# Stepwise mutation of a nanobody against a Campylobacter DUF6984 family protein

Target, a DUF6984 family protein from Campylobacter: MRKIRPITTDELRLLNQILKNVYQLRKDRFFYVYEVVTLNDGGMGSFCFYYNNGVDPGKLEDKVYAIGEIEFFDIDNVGCLATLYAYNDNRVAELDIWKYDFSQLKQIPKYF

Starting nanobody, numbered sequentially like the target: EVQLVESGGGLVQAGGSLRLSCVASGISVRYAALAWYRQPPGNERDWVATIYGDIIGYADSVKGRFTVSRDNAKNTLYLQMNSLEPEDTATYYCWDRGNHIWGQGTLVTVSS

The predicted pose of the binder on its target:
């Protein structure tokens, strides 16, 4: 079973950097919570937001839309793409991290 | 509109082989970042493998036993599964990373 946990400081920094870029381009407001669930993506660091409504996050039938992204380098110099997804009601749904060689994410950068 | 349709699942004995197919429409398997995930009964969806261009990644649990390939002319992604174990029993899903679209899944049951 997936374990609900607090978002980490590193994850929150990444989220906020993406949202900063989003708000430069969009007028919409997006909402999120501090409880998350790690996705089993091979250790690339993706996670979903848990809204405490009894609904399992990341269900197939939930439509989500990419709202913003940022590229960064892991400490092993492999490129990564982080993409933020939201539901139609502007609740943030998922932060997806794609490390381009599909290896495990070692560290979210301290600076963007 | 992007659509992914998996097929080729079935019942197989341990040690056996099976090839899954994922037929895509609305995207090109040549250029898309596509993945296989699986969901064992009563468990969470786990990453199996991803292909993007010349880069292919595998989960440690399947490395050496499973092979991802694609046929660009048929616009189809394949998962060749060899040396199957009962722990490989799951519904297998194809996923398009770029559009965040899942297929309907195909069930693989591995009996002892």
């Amino acid at each position: 079973m997936r374990k609900i946990r607090p978002i980490t400081t590193d994850e929150l920094r990444l989220l906020n950097q993406i949202l900063k870029n989003v708000y430069q381009l969009r007028k919409d407001r997006f909402f999120y919570v501090y409880e998350v669930v790690t996705l089993n993506d091979g250790g690339m660091g993706s996670f979903c937001f848990y809204y405490n409504n009894g609904v399992d996050p990341g269900k197939l039938e939930d439509k989500v839309y990419a709202i913003g992204e940022i590229e960064f380098f892991d400490i092993d110099n492999v490129g990564c793409l982080a993409t933020l997804y939201a539901y139609n009601d502007n609740r943030v749904a998922e932060l997806d991290i794609w490390k381009y060689d599909f290896s495990q994410l070692k560290q979210i950068p301290k600076y963007f | 509109e992007v659509q992914l349709v998996e097929s080729g699942g079935g019942l197989v004995q341990a040690g056996g082989s099976l090839r899954l197919s994922c037929v895509a429409s609305g995207i090109s398997v040549r250029y898309a970042a596509l993945a296989w995930y699986r969901q064992p009964p009563g468990n969470e969806r786990d990453w199996v493998a991803t292909i993007y261009g010349d880069i292919i990644g595998y989960a440690d649990s399947v490395k050496g036993r499973f092979t991802v390939s694609r046929d660009n002319a048929k616009n189809t992604l394949y998962l060749q599964m060899n040396s199957l174990e009962p722990e490989d029993t799951a519904t297998y899903y194809c996923w398009d990373r770029g559009n965040h679209i899942w297929g309907q899944g195909t069930l693989v049951t591995v009996s002892s």

All structures and binding outcomes were computed, and none was measured.

## 1. Arg97Pro

The binder's CDR3 residue Arg97 formed a salt bridge with target Asp96 and packed against target Trp98. Carrying Arg97Pro, the binder was predicted to attach far less firmly. No reliable pose emerged, plausibly because proline removed the charge and constrained the loop.

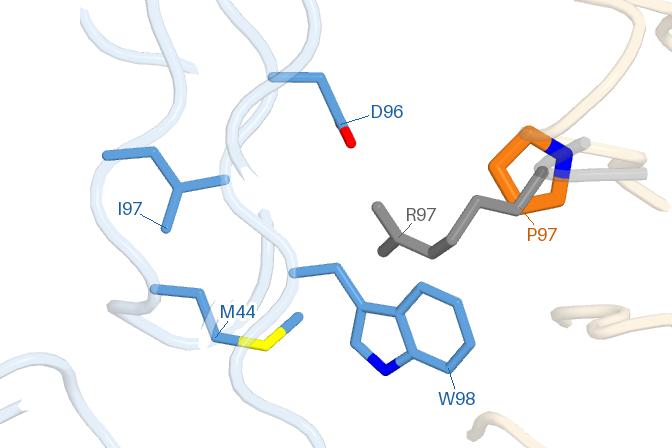
Arg97Pro laid onto the parent's pose near target Asp96 and Trp98, with the old side chain gray, the new one orange and target residues blue. Dashes in these pictures mark polar contacts in a single prediction; some don't hold up in repeat predictions, and the text doesn't count them.

## 2. Gly57Thr

Gly57, in the binder's CDR2, only grazed target Phe102. Where Gly57Thr was made, predicted affinity was about preserved. Threonine found no lasting partner, and contacts shifted elsewhere, with target Glu94 trading binder His100 for Arg45. A small side chain seemed tolerable here, but the starting design remained the parent sequence.

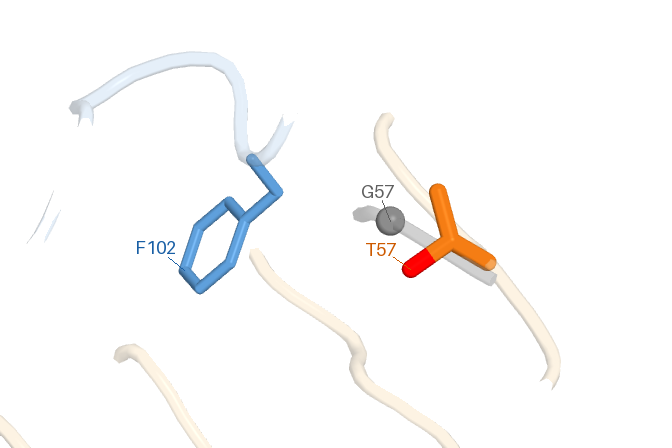
Gly57Thr, shown with target Phe102.

## 3. Asn99Gln

Asn99, in the binder's CDR3, had no persistent contact with the target. When Asn99Gln was applied, modelled binding strengthened. The longer amide also lacked a steady partner, so the contacts did not explain the gain. Gln99 entered the parent sequence.

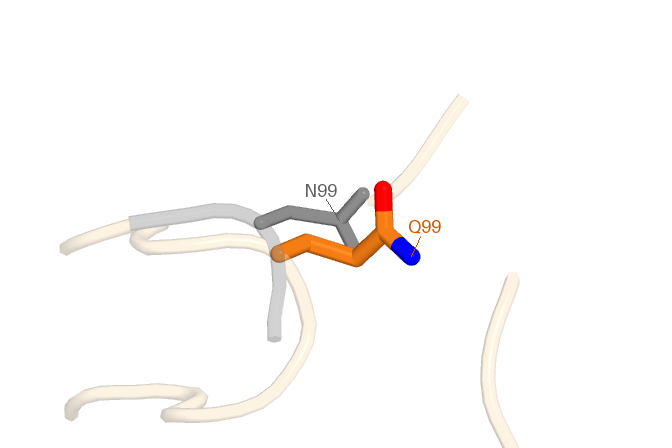
Asn99Gln, with no target residue near enough to draw.

## 4. Ala33Tyr

The binder's Ala33, in CDR1, lay against target Trp98. Relative to the parent sequence, Ala33Tyr improved predicted binding greatly and was carried forward. Tyrosine met the same tryptophan, probably covering its broad ring better than a methyl group could.

Other binder residues rearranged. Ile55 reached target Trp98 and left Asp101, while Tyr52 left target Phe102. Arg97 moved off Trp98 and gained hydrogen bonds to target Thr83 and the Leu81 backbone, which may have contributed.

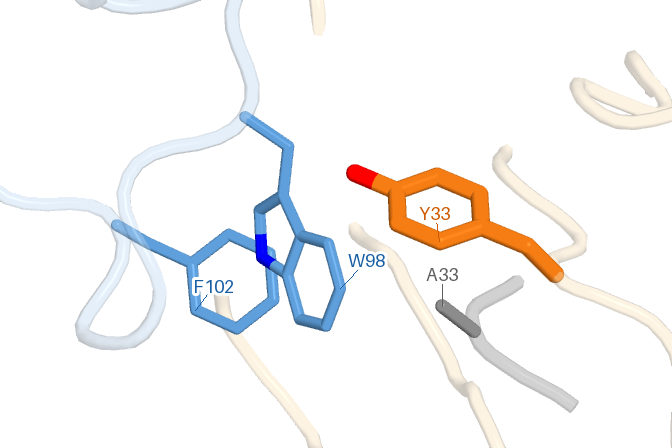
Ala33Tyr, shown with target Trp98 and Phe102.

## 5. Thr50Leu

Thr50, in the binder's CDR2, packed against target Phe102. The Thr50Leu mutant showed sharply diminished binding in the prediction and could not be placed with confidence. Although leucine often suits an aromatic neighbour, its shape or lack of a hydroxyl may have fitted this site poorly.

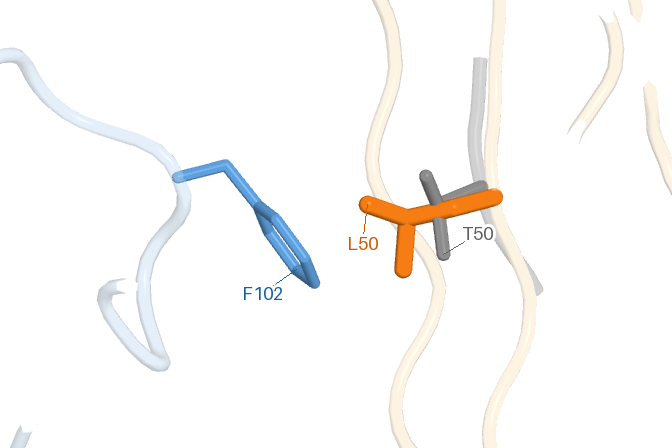
Thr50Leu, shown with target Phe102.

## 6. Thr50Tyr

The same binder threonine, resting on target Phe102, was next changed to tyrosine. The model indicated that Thr50Tyr weakened the interface, so Thr50 stayed. Tyrosine kept Phe102, reached target Asp41 and Met44, and hydrogen-bonded to the Asp41 backbone. However, binder Trp47 lost target Phe102 and binder Ile55 lost target Trp98, suggesting that the ring disturbed its neighbours. Size alone could not account for this position, since the smaller leucine fared worse.

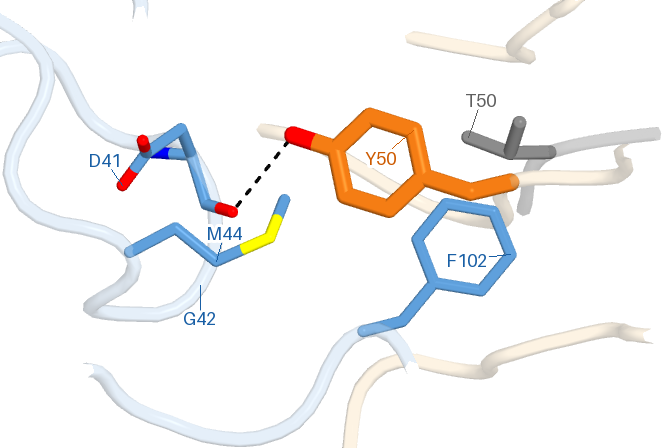
Thr50Tyr, shown with target Asp41, Gly42, Met44 and Phe102.

## 7. Tyr52Leu

The binder's Tyr52, in CDR2, packed against target Trp98. With Tyr52Leu, the binder was expected to attach less firmly, and the tyrosine was retained. Leucine still touched Trp98, but binder Ile55 no longer did, while binder Tyr33 gained target Phe102. A flat ring probably supported the packing around the tryptophan better than a branched aliphatic group.

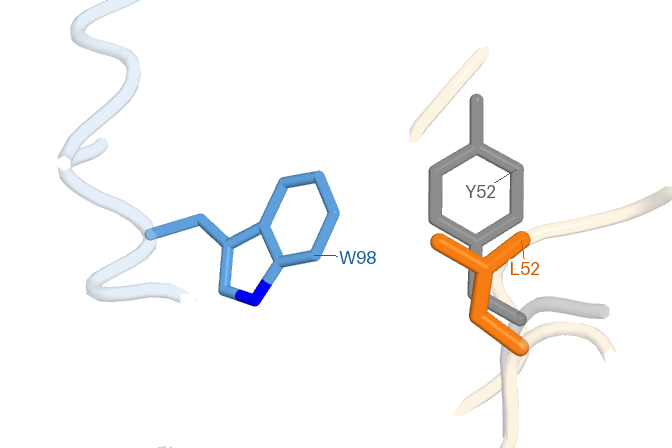
Tyr52Leu, shown with target Trp98.

## 8. Arg97His

By this step, binder Arg97 combined its salt bridge to target Asp96 with hydrogen bonds to target Thr83 and the Leu81 and Asp96 backbones. Its own backbone bonded to target Tyr85. Where Arg97His was made, computed affinity fell steeply. No dependable pose was found, presumably because the shorter, largely neutral histidine could not sustain this network.

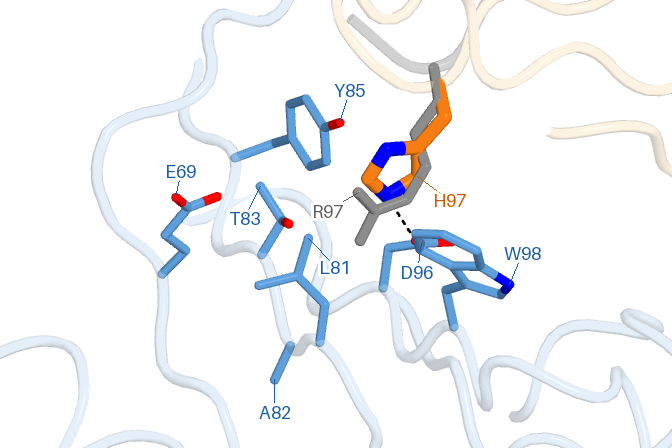
Arg97His, shown with target Leu81, Thr83, Tyr85, Asp96 and neighbouring residues.

## 9. Trp95Glu

Trp95, in the binder's CDR3, only brushed target Asp96. When Trp95Glu was applied, predicted binding weakened severely, leaving no trustworthy pose. So marginal a contact hardly explained the loss. The tryptophan may have supported the binder's own structure, and glutamate may also have been repelled by the target aspartate.

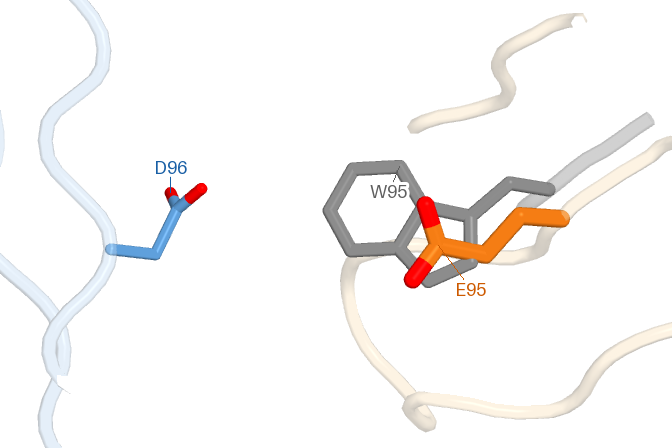
Trp95Glu, shown with target Asp96.

## 10. Ile55Tyr

The binder's Ile55, in CDR2, touched target Trp98 and Phe102. Against the parent sequence, Ile55Tyr improved modelled binding and was adopted. Tyrosine kept both partners and added target Tyr100, although binder Ile101 lost target Lys63. The larger ring appeared better able to span this group of aromatic side chains.

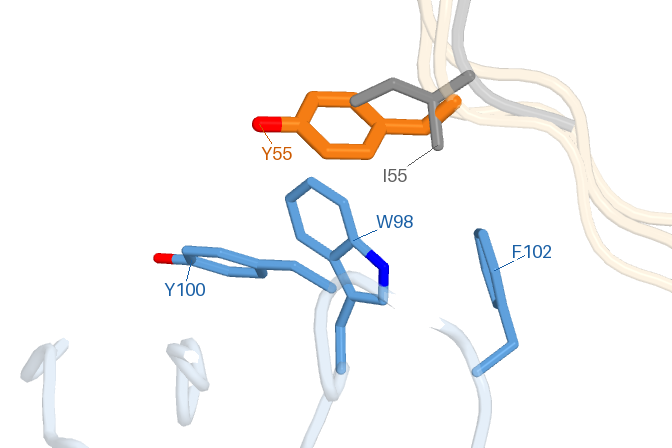
Ile55Tyr, shown with target Trp98, Tyr100 and Phe102.

## 11. Tyr33Ala

Binder Tyr33, which lay against target Trp98, was returned to alanine in the parent sequence that now included Tyr55. Predicted binding of the Tyr33Ala mutant was greatly diminished. Alanine held no steady contact. Binder Arg97 returned to Trp98, losing its packing and backbone hydrogen bond with target Asp96, and binder His100 lost its packing against target Glu94. Tyr55 apparently could not compensate for the missing ring.

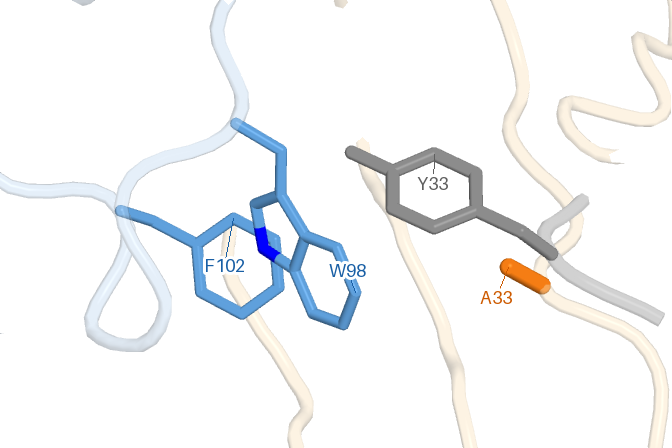
Tyr33Ala, shown with target Trp98 and Phe102.

## 12. Tyr33Ser

Serine next replaced the binder's Tyr33, again beside target Trp98. According to the model, Tyr33Ser weakened the interface. Serine made no stable contact, and binder Arg45 and Trp102 both left target Leu60. A hydroxyl without the ring seemed insufficient, though the contacts did not clarify why serine cost less than alanine.

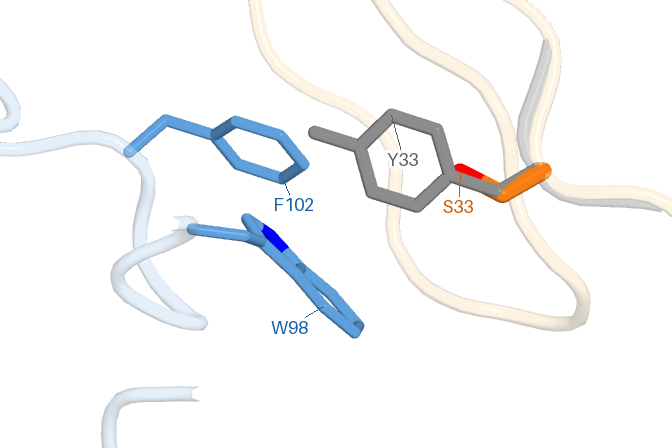
Tyr33Ser, shown with target Trp98 and Phe102.

## 13. Tyr33Asp

This mutation placed an acid where binder Tyr33 met target Trp98. Carrying Tyr33Asp, the binder was predicted to hold the target much less firmly. Aspartate scarcely reached the tryptophan, and binder Arg97 lost its hydrogen bond to the target's Asp96 backbone. As with alanine and serine, the loss of aromatic surface was the likely cause, and Tyr33 stayed.

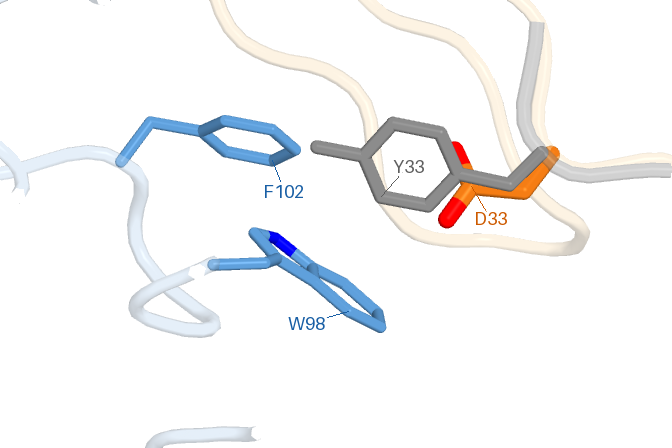
Tyr33Asp, shown with target Trp98 and Phe102.

## 14. His100Asp

The binder's His100, in CDR3, packed against target Val64, Tyr85 and Glu94, and hydrogen-bonded to that glutamate. Where His100Asp was made, expected affinity dropped sharply, and the complex had no convincing pose. Aspartate probably sacrificed the ring's packing while setting one negative charge against another.

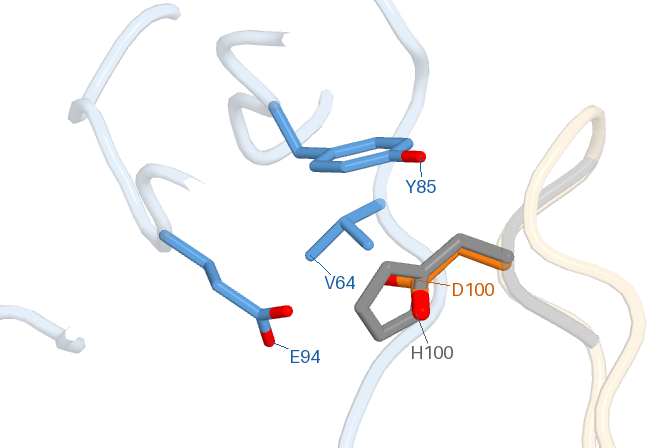
His100Asp laid onto the parent's pose near target Val64, Tyr85 and Glu94.

## 15. Trp95Lys

In the current parent sequence, binder Trp95 lightly touched target Glu94 and Asp96. When Trp95Lys was applied, computed binding weakened greatly, and no pose was reliable. Lysine should have complemented these acids, so repulsion could not explain both substitutions at this position. More probably, the bulky ring helped to hold CDR3 in shape.

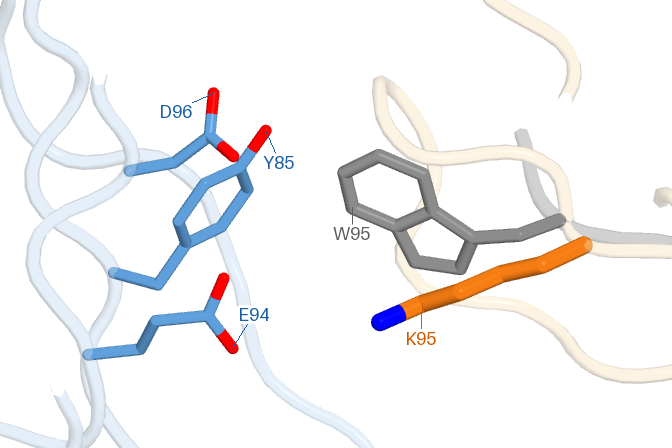
Trp95Lys, shown with target Tyr85, Glu94 and Asp96.

## 16. Arg97Gln

Binder Arg97 still linked target Leu81, Thr83, Tyr85 and Asp96. Relative to the parent sequence, predicted binding deteriorated markedly with Arg97Gln. Glutamine hydrogen-bonded to target Thr83 and Tyr85 but lost Leu81 and every interaction with Asp96. A salt bridge gained between binder Glu44 and target Arg2 did not make up the difference. Together with proline and histidine, this suggested a need for arginine's reach and positive charge.

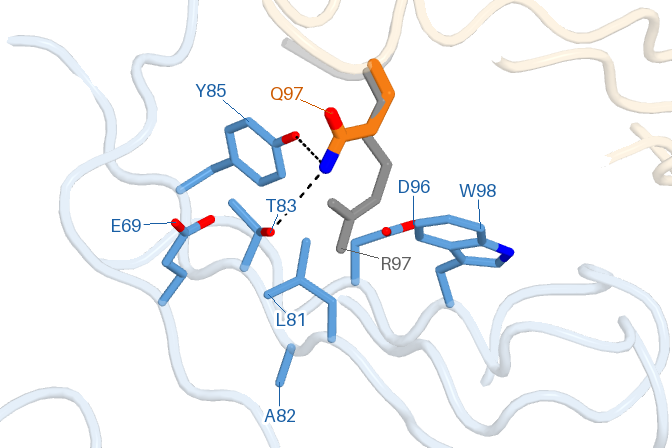
Arg97Gln, shown with target Leu81, Thr83, Tyr85, Asp96 and neighbouring residues.

## 17. Gly57Tyr

The binder's Gly57 remained in glancing contact with target Phe102. For the Gly57Tyr mutant, modelled binding was strongly diminished, and no credible pose was obtained. Because threonine had been tolerated in an earlier parent sequence, crowding by the large ring seemed likelier than a strict need for glycine.

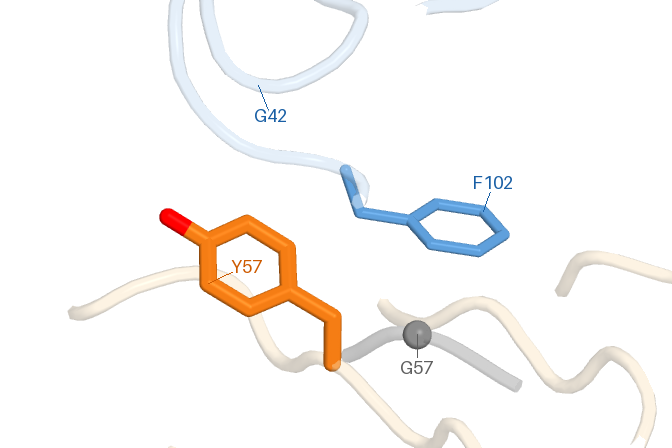
Gly57Tyr, shown with target Gly42 and Phe102.

## 18. Gln99Val

Binder Gln99 now just skimmed target Val64. The model suggested that Gln99Val left the interface about as strong as before. The valine's backbone hydrogen-bonded to target Lys63, while binder Arg45 lost target Leu60. The amide therefore seemed dispensable, but valine offered no clear advantage and Gln99 was kept.

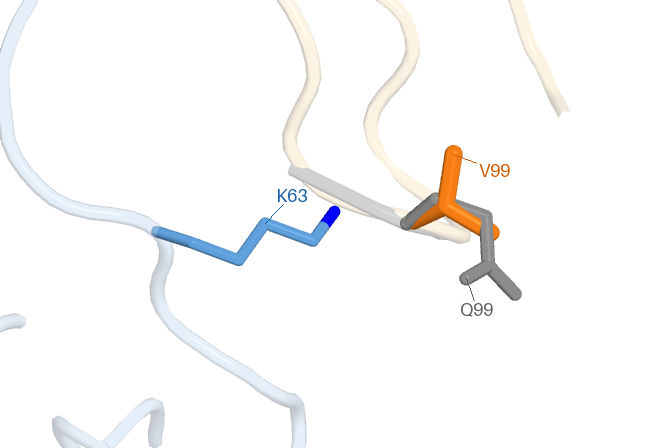
Gln99Val, shown with target Lys63.

## The resulting design and the target's preferences

The best design combined Ala33Tyr, Ile55Tyr and Asn99Gln. It had a confidently modelled interface and was predicted to bind far better than the starting nanobody.

Final sequence: EVQLVESGGGLVQAGGSLRLSCVASGISVRYAYLAWYRQPPGNERDWVATIYGDYIGYADSVKGRFTVSRDNAKNTLYLQMNSLEPEDTATYYCWDRGQHIWGQGTLVTVSS

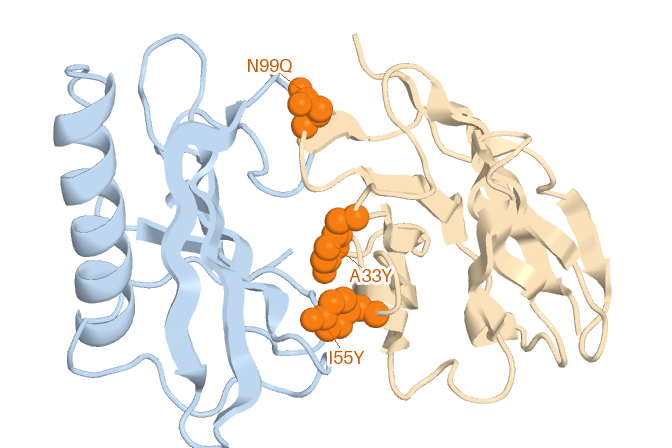
The final complex, with the target pale blue, the binder pale orange and the side chains that differ from the start as orange spheres.

The predictions favored aromatic packing around target Trp98, supplied by tyrosines at binder positions 33, 52 and 55, with Tyr55 extending to target Tyr100 and Phe102. On the target's acidic strand, they favored the long, positive binder Arg97 opposite Asp96 and the hydrogen-bonding ring of binder His100 beside Glu94. Binder Trp95 was also preferred, probably as structural support, whereas position 99 accepted glutamine or valine.

The binder's framework supplied further contacts that no mutation tested. Glu44 met target Met1 and Arg2, Asp46 and Trp47 hydrogen-bonded to target Asn40, Trp47 also packed against target Asp41, Gly42 and Phe102, and Arg45 and Trp102 lay against target Leu60.

Near target Phe102, the predictions favored compact binder residues: threonine at 50, and glycine or threonine at 57. They argued against leucine or tyrosine at 50, tyrosine at 57, small side chains at 33, leucine at 52, either charge at 95, aspartate at 100, and giving up the arginine at 97.